Designing a minibinder for a pyridoxamine 5'-phosphate oxidase domain protein

The target is a pyridoxamine 5'-phosphate oxidase N-terminal domain-containing protein from Candidatus Tectomicrobia. Its binding site spans helices, strands and loops, mixing hydrophobic side chains with positively charged arginines and lysines.

Target sequence: MAVPIPESHMRLLTEPIIAHLATIMPDGRPQVNPVWCDYDGTNVRVNAADDRQKSRNMVKRHYATVFLADGPYFWMEIRGRVIDVTKDGAMDHMHVMAKKYTGRDRYTPLREGETRVMYTIDPERVVVFGS

Starting minibinder, 81 residues: SDEEEKIMEKLAEVMKEANGPQAFFALVFVLMEVMDEKGISEKKGFKIIRKFLKKKLGMSEDEIAPAMKKFKFYYDIMKNQ

Backbone model:
């Protein structure tokens, strides 16, 4: 069952803050990438084309950590588990992400033939810093 | 050129509508759309952004260098997602 996000730090998920997503490489080492994310009220969602290394990592090794910060003294680490991987509704989710991060209502695919996948990450542990 | 000027005017309209935290992603997104539509290379697109920052936003050279680094960071996020 997803751990709730502390209200004190919820704006890190709802504002267009660049998230840093840590995933597990085939050799067990972490890979970290800046990403867009959102929050559906229970889980963190990330969207990526299916051919990215982070995408392959999350399919094969289902633990992921999302780090969000507004400066060095206000941040949140969400240690999570990838609980859903779906193409269904993934483009609709990109429109939501475009609205959040750019203010535009729609995402225009920037490369022909890209396959969008929505990754749903269940928060298992949340660590916060600052006030 | 006339084409570059039209592109810069489109970018200026984006800045009028964008909220501050969304502004760089909005610029990136519109530039990528125009580059795809008109067949403009990444290198030329970055030159257009640099001209935009100088001519339309009035940035000094000292301000442009860090802004271009920030623009590239945002651009790479969108490119690689």
């Amino acid at each position: 069952m997803a751990v709730p996000i502390p209200e004190s730090h919820m704006r890190l998920l709802t504002e267009p803050i660049i998230a840093h997503l840590a995933t597990i490489m085939p050799d067990g080492r972490p890979q970290v990438n800046p990403v867009w994310c959102d929050y559906d009220g229970t889980n963190v969602r990330v969207n990526a084309a299916d051919d990215r290394q982070k995408s392959r990592n999350m399919v094969k090794r289902h633990y992921a950590t999302v780090f969000l910060a507004d400066g060095p003294y206000f941040w949140m680490e969400i240690r999570g588990r990838v609980i859903d991987v779906t193409k269904d509704g993934a483009m609709d989710h990109m429109h939501v992400m475009a609205k959040k991060y750019t203010g535009r209502d729609r995402y225009t695919p920037l490369r022909e033939g890209e396959t969008r996948v929505m990754y749903t990450i269940d928060p298992e542990r949340v660590v916060v810093f600052g006030s | 050129s006339d084409e570059e000027e039209k592109i810069m005017e489109k970018l200026a309209e984006v800045m009028k509508e964008a909220n501050g935290p969304q502004a760089f992603f909005a610029l990136v997104f519109v530039l990528m759309e125009v580059m795809d539509e008109k067949g403009i290379s990444e290198k030329k697109g970055f030159k257009i952004i640099r001209k935009f920052l100088k001519k339309k936003l009035g940035m000094s050279e000292d301000e442009i260098a860090p802004a271009m680094k920030k623009f590239k960071f945002y651009y790479d996020i969108m490119k690689n997602q």

At the start, binder helix 2 runs along the target's K100 to L110 stretch. Helix 4 and the binder's last residue lie against target I18, P34 and W36 and reach toward R52, K54 and R116. Each round mutates the running best and is compared with it. All structures and binding verdicts here come from computed predictions, with nothing measured.

Round 1. F29L and E33L make the design far less likely to bind, by the model. In the starting design, binder F29 rests against target R104, R106, Y107 and T108, while binder E33 forms a salt bridge with R104 and a hydrogen bond with T108. Leucine can make neither polar interaction, a plausible cost, but the variant has no reliable bound position to inspect.

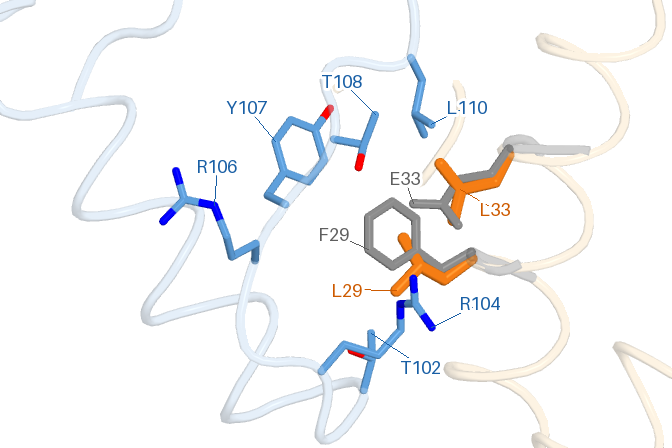
F29L and E33L are overlaid on the earlier design's pose, with old side chains in gray, new ones in orange, and target residues including R104, Y107 and T108 in blue. Dashes in these pictures mark polar contacts in a single prediction; only those that persist from model to model count as bonds in the text.

Round 2. With Q22T, V30T and I77M, the model finds binding less likely. Binder T22 still touches target Y101 and T102 but loses glutamine's hydrogen bond to the K100 backbone, probably for lack of reach. Binder T30 only grazes target R104, where valine sat snugly. Binder M77 adds contacts with target V35 and W36, yet the combination still falls behind.

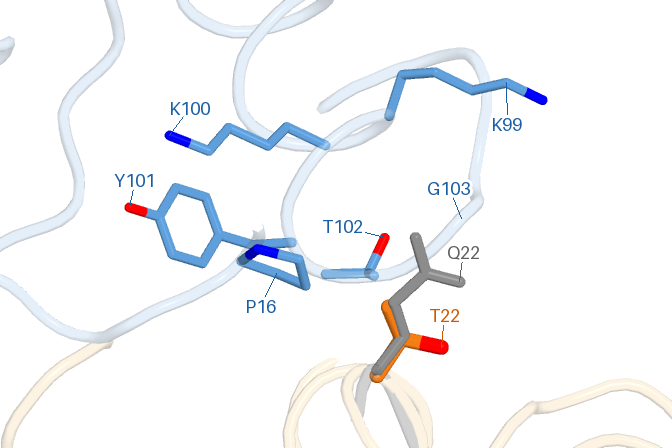
Q22T is shown beside target K100, Y101 and T102.

Round 3. F25Y, A26G and E33Q sharply lower the predicted chance of binding. Binder Y25 loses the ring's contact with target W36, and binder G26 nearly lets go of target T102. Binder Q33 keeps the hydrogen bond to target T108 but, being neutral, cannot form the salt bridge with R104. Binder P21 and F73 also lose contacts, so the cause may be spread out.

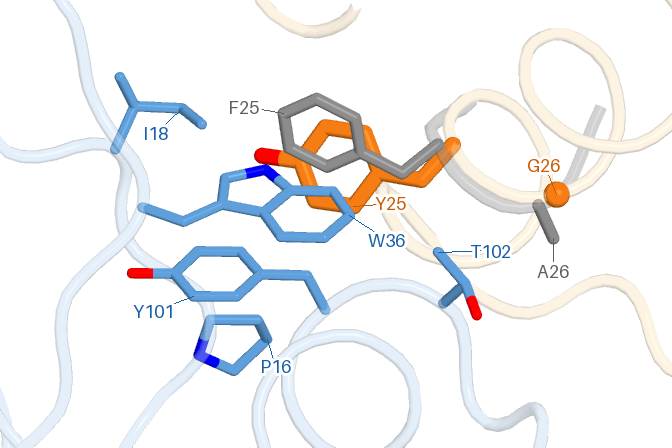
F25Y and A26G appear with target I18, W36, Y101 and T102.

Round 4. The pair F25W and E33D is less likely to bind, by the model. The larger binder W25 keeps target W36 and T102 but gives up I18 and Y101. Binder D33 retains the negative charge without the salt bridge to target R104, suggesting that length matters too. Binder Q22 also loses its hydrogen bond to the target backbone.

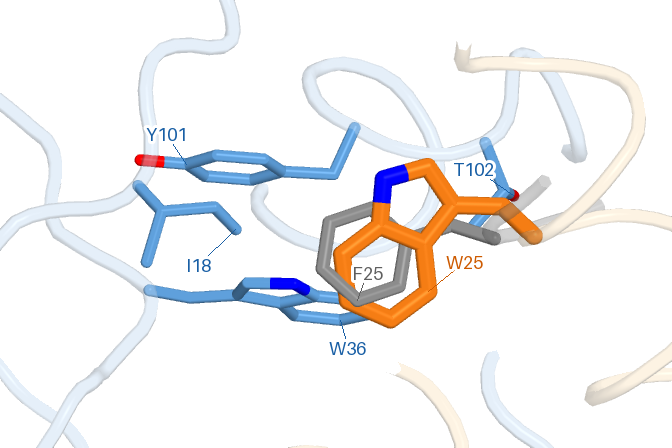
F25W is drawn among target I18, W36, Y101 and T102.

Round 5. After A26T, V30Q and Q81Y, predicted binding is far less likely. The original binder residues sit against target T102, R104 and W36, respectively, and all three replacements are larger. Crowding is one possible explanation, though the model cannot place this variant with confidence.

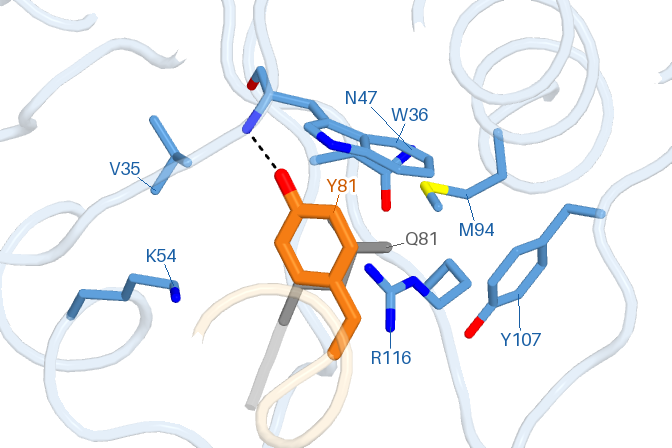
Q81Y is shown with target V35, W36, M94 and R116.

Round 6. F25W, A26S and E33D leave the design less likely to bind in the model's estimate. Binder W25 reaches target I18 this time but still misses Y101, and binder S26 leaves target T102 to brush R104. New contacts form with target P109. As in round 4, binder D33 lacks the salt bridge, and its effect cannot be separated from the tryptophan's.

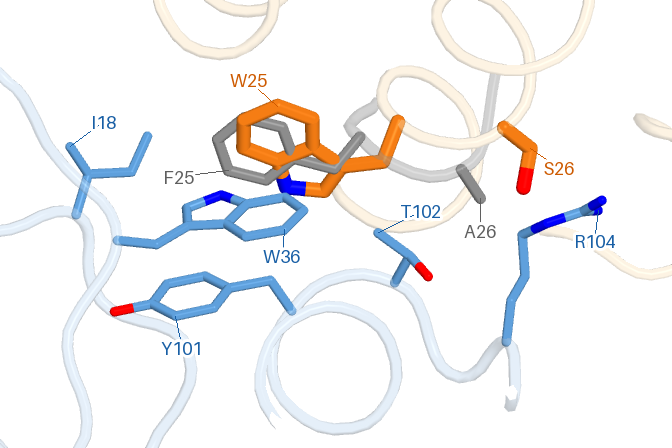
F25W and A26S appear beside target I18, W36, T102 and R104.

Round 7. The model rates K79E with Q81Y as far less likely to bind. Binder K79 had only skimmed target R52, whereas binder Q81 lay against target W36 and hydrogen bonded through its backbone to R52 and R116. No dependable pose emerges. Both tyrosine variants at position 81 end this way, hinting at a poor fit, though each carries other mutations.

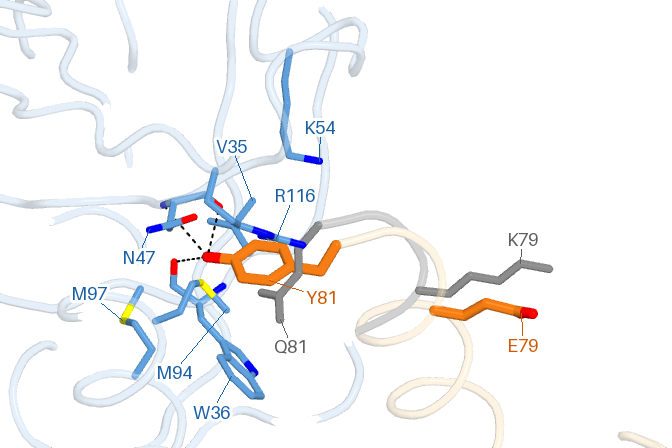
Q81Y and K79E are shown with target W36, K54, M94 and R116.

Round 8. P21A, F73R and K79Y leave the predicted likelihood of binding about the same. Binder A21 touches target P16 as proline did. Binder R73 gives up phenylalanine's contacts with target I18 and P34, while binder Y79 finds target R111 and binder Q22 gains a hydrogen bond to the target's K99 backbone. The gains and losses may offset each other, and the mutations are not kept.

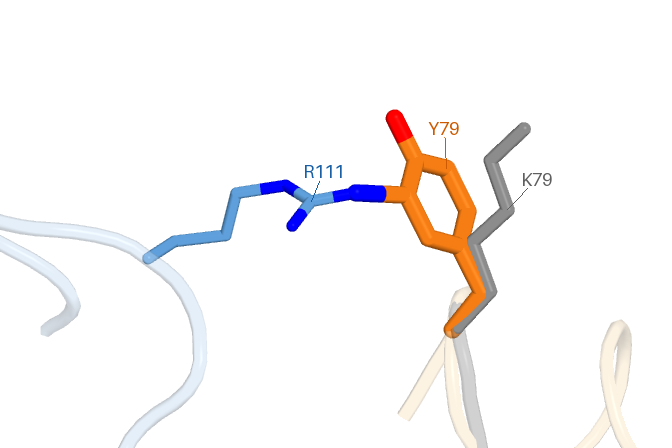
K79Y is drawn next to target R111.

Round 9. With P21Q and F25H, binding becomes less likely, by the model. Binder Q21 stays on target P16 and adds a hydrogen bond to E15. Binder H25, however, loses target W36, and binder M32 loses target L110. A more polar ring may suit the hydrophobic patch around position 25 poorly.

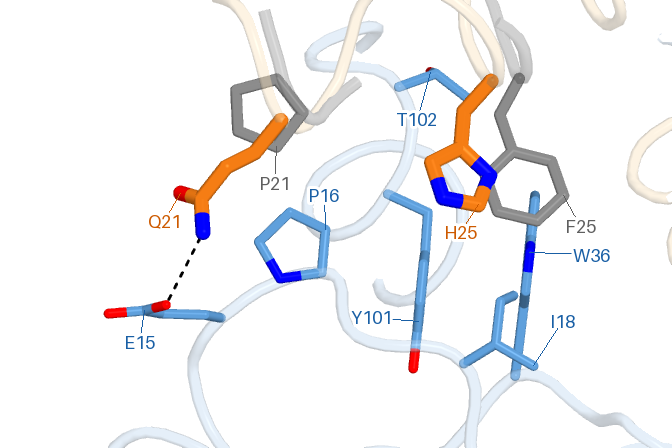
F25H and P21Q appear with target E15, P16, I18 and W36.

Round 10. F25A, F29E and V30I make little difference to the modelled chance of binding. Binder A25 keeps only target T102, so the aromatic ring appears dispensable in this combination. Binder E29 trades phenylalanine's contacts for target T102, P109 and a salt bridge with R104, which may compensate. Binder I30 touches R104 as valine did. The starting design remains the running best.

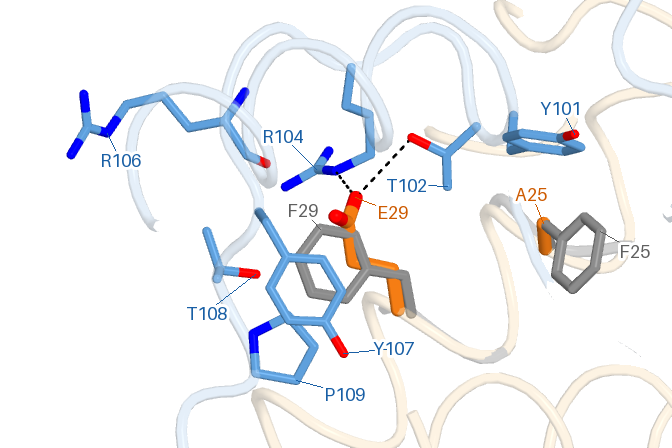
F29E and F25A are shown near target T102, R104 and P109.

Round 11. F29S and Q81L make the design more likely to bind, by the model. In place of broad aromatic packing, binder S29 touches target T102 and hydrogen bonds to R104 through both side chain and backbone. Binder L81 keeps the backbone bonds to target R52 and R116 while extending its contact from W36 to the hydrophobic V35 and M94. Either mutation could drive the gain, and both enter the running best.

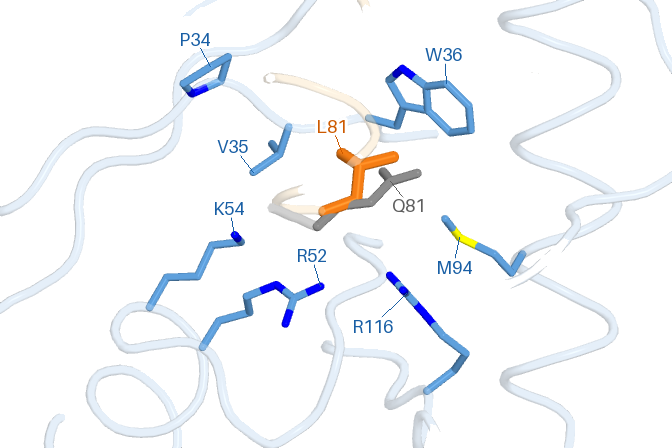
Q81L is drawn with target V35, W36, R52, M94 and R116.

Round 12. S29K and N80A bring a steep drop in the predicted likelihood of binding. Binder S29 had hydrogen bonded to target R104, and lysine would put a long, positive side chain beside that arginine. Binder N80 had bonded to target R52 and K54 through its backbone, which alanine retains. That makes lysine the likelier culprit, but there is no trustworthy pose to confirm it.

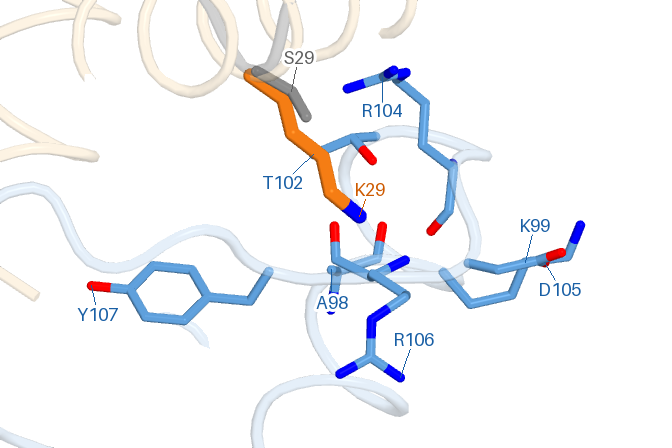
S29K is overlaid on the earlier design's pose, near target T102, R104 and R106.

Round 13. A variant with Y75L, K79T and N80Q is about as likely to bind as the running best, by the model. Binder L75 loses only a glancing contact with target L110. Binder T79 and Q80 preserve their backbone hydrogen bonds to target R52, and Q80 also keeps the one to K54. Bonds made by the backbone can survive a change of side chain, which may explain the tie. Nothing is carried forward.

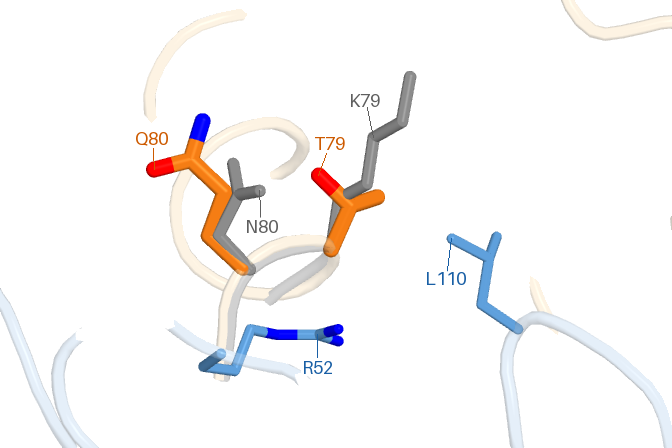
K79T and N80Q appear beside target R52 and L110.

Round 14. The model judges Q22E with E33R far less likely to bind. Binder E22 loses target Y101 and the hydrogen bond to the K100 backbone, consistent with glutamate lacking glutamine's amide donor. Binder R33 replaces the salt bridge to target R104 with a close approach of like charges. Binder S29 also loses its backbone bond to that arginine.

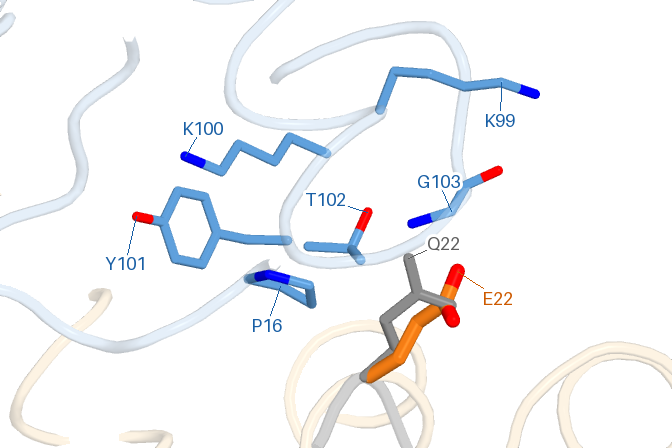
Q22E is shown with target K99, K100, Y101 and T102.

Round 15. F25N and L81Q leave the predicted odds of binding essentially level. Binder N25 loses target I18 and W36 but gains a hydrogen bond to the Y101 backbone. Binder Q81 similarly exchanges target V35 and M94 for a hydrogen bond to Y107. Polar contacts seem able to stand in for some hydrophobic ones, though the running best keeps F25 and L81.

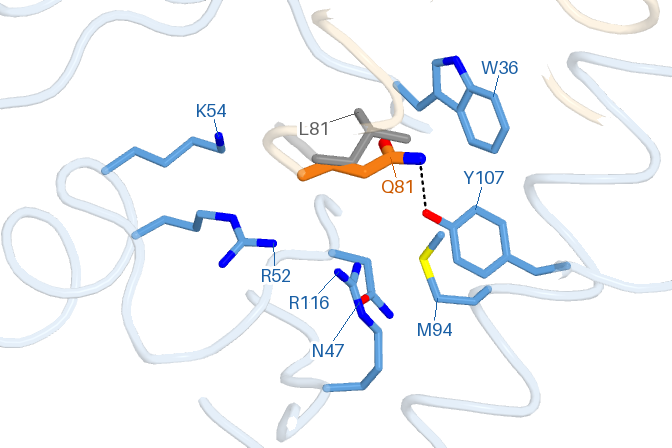
L81Q is drawn among target W36, M94, Y107 and R116.

Round 16. With D36A, I77V and K79L, the model finds binding more likely. Binder position 36 shifts from target T108 to L110, a natural partner for alanine, and binder M35 replaces M32 against that leucine. Binder V77 keeps target P34 but drops I18, while binder L79 keeps its backbone bond to target R52 but leaves L110. Binder V14 and E33 gain packing against target R104 and T108, respectively. These mixed changes point to no single cause, and all three mutations join the running best.

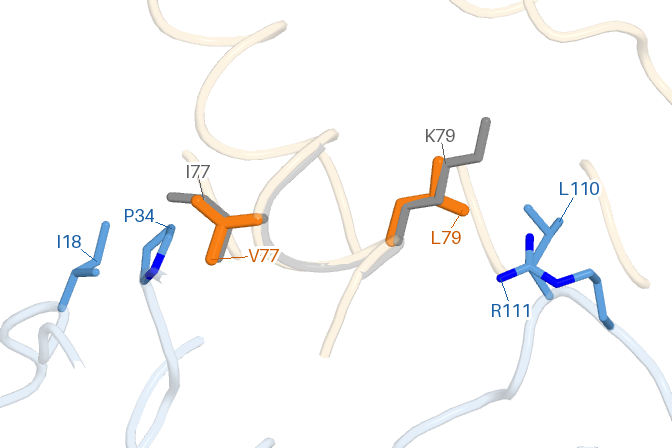
K79L and I77V appear with target I18, P34, L110 and R111.

Round 17. L11F, N19T and P21K produce no clear change in how likely the model considers binding. Binder positions 11 and 19 make no lasting target contact before or after. Where proline only grazed target P16, binder K21 rests against it and forms salt bridges with target E15 and D70. It also nears the positive target R11, which may cancel the benefit. The running best stands.

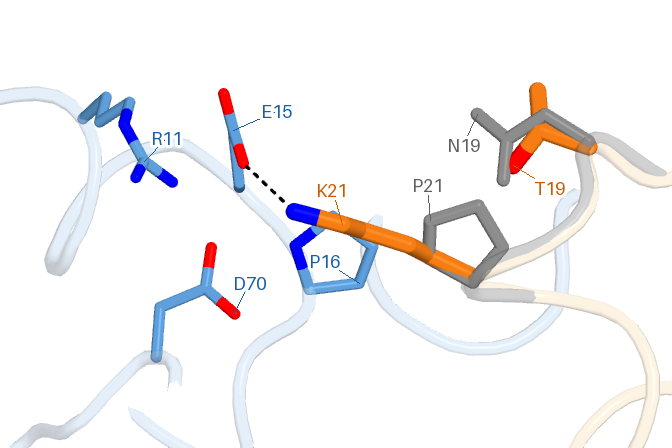
P21K and N19T are shown with target R11, E15, P16 and D70.

Round 18. Combining P21K with M35Y gives about the same predicted chance of binding. Binder K21 again pairs with target E15 and approaches R11, now touching both P16 and I17. Binder Y35 lies against target L110 as methionine did, while a few contacts elsewhere come and go. Neither mutation is kept.

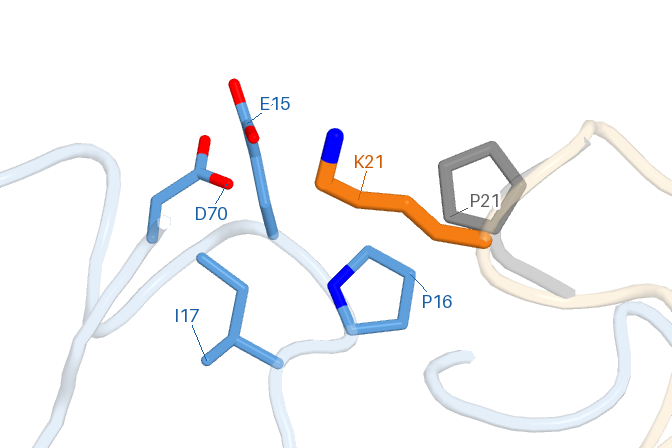
P21K is drawn beside target E15, P16, I17 and D70.

Round 19. A26Y, V30E and L81T make the design far less likely to bind, by the model. Binder A26 had lightly touched target T102 and R104, where tyrosine may not fit. Binder V30 had leaned on target R104, and binder L81 on target V35, W36 and M94, and both become more polar. With no reliable placement of the variant, the cause stays uncertain.

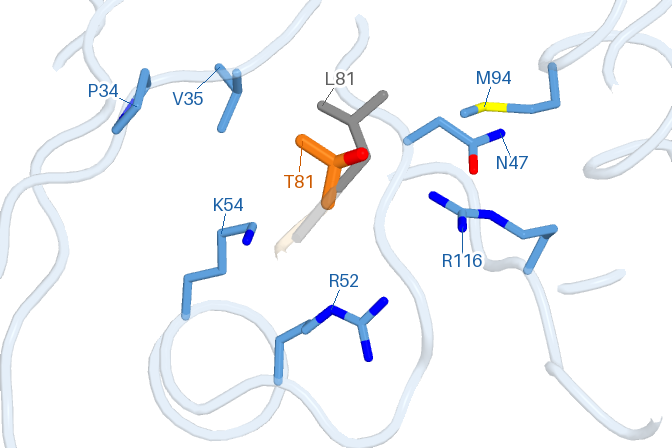
L81T is overlaid on the earlier design's pose, with target V35, R52, M94 and R116.

The best design overall comes from round 16 and carries F29S, D36A, I77V, K79L and Q81L. By the model, it is far more likely to bind than the starting design, and its interface is predicted with confidence.

Final sequence: SDEEEKIMEKLAEVMKEANGPQAFFALVSVLMEVMAEKGISEKKGFKIIRKFLKKKLGMSEDEIAPAMKKFKFYYDVMLNL

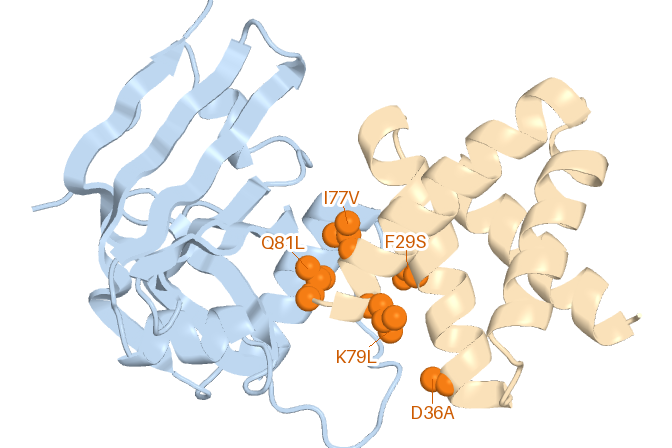
The whole final complex shows the target in pale blue and the binder in pale orange, with side chains that differ from the start as orange spheres.

What does this target want from a binder? The predictions favor a helix 2 that gathers around target R104, with glutamate at binder position 33 for a salt bridge, serine at 29 for hydrogen bonds, and valine or isoleucine at 30 for packing. They also favor binder Q22, which bonds to the backbone of target K99 and K100, and a small alanine at 26. Every variant that replaces binder Q22, A26 or E33 fares worse, although none changes those residues alone. Binder F25 covers target I18, W36, Y101 and T102. Variants with other rings there do poorly, while alanine and asparagine are tolerated alongside other mutations.

Elsewhere, the favored design sets nonpolar binder M35 and A36 against target L110, and hydrophobic F73, Y74, V77 and M78 along the target's I18, P34 and W36 patch. Binder positions 79 to 81 hold target R52, K54 and R116 through backbone hydrogen bonds, with some freedom of side chain at 79 and 80. Leucine at 81 reaches target V35, W36 and M94, and glutamine is also workable. The predictions argue against positive side chains at binder positions 29 and 33, polar ones at 30, and tyrosine at 81, with the caution that each was tried only in combination.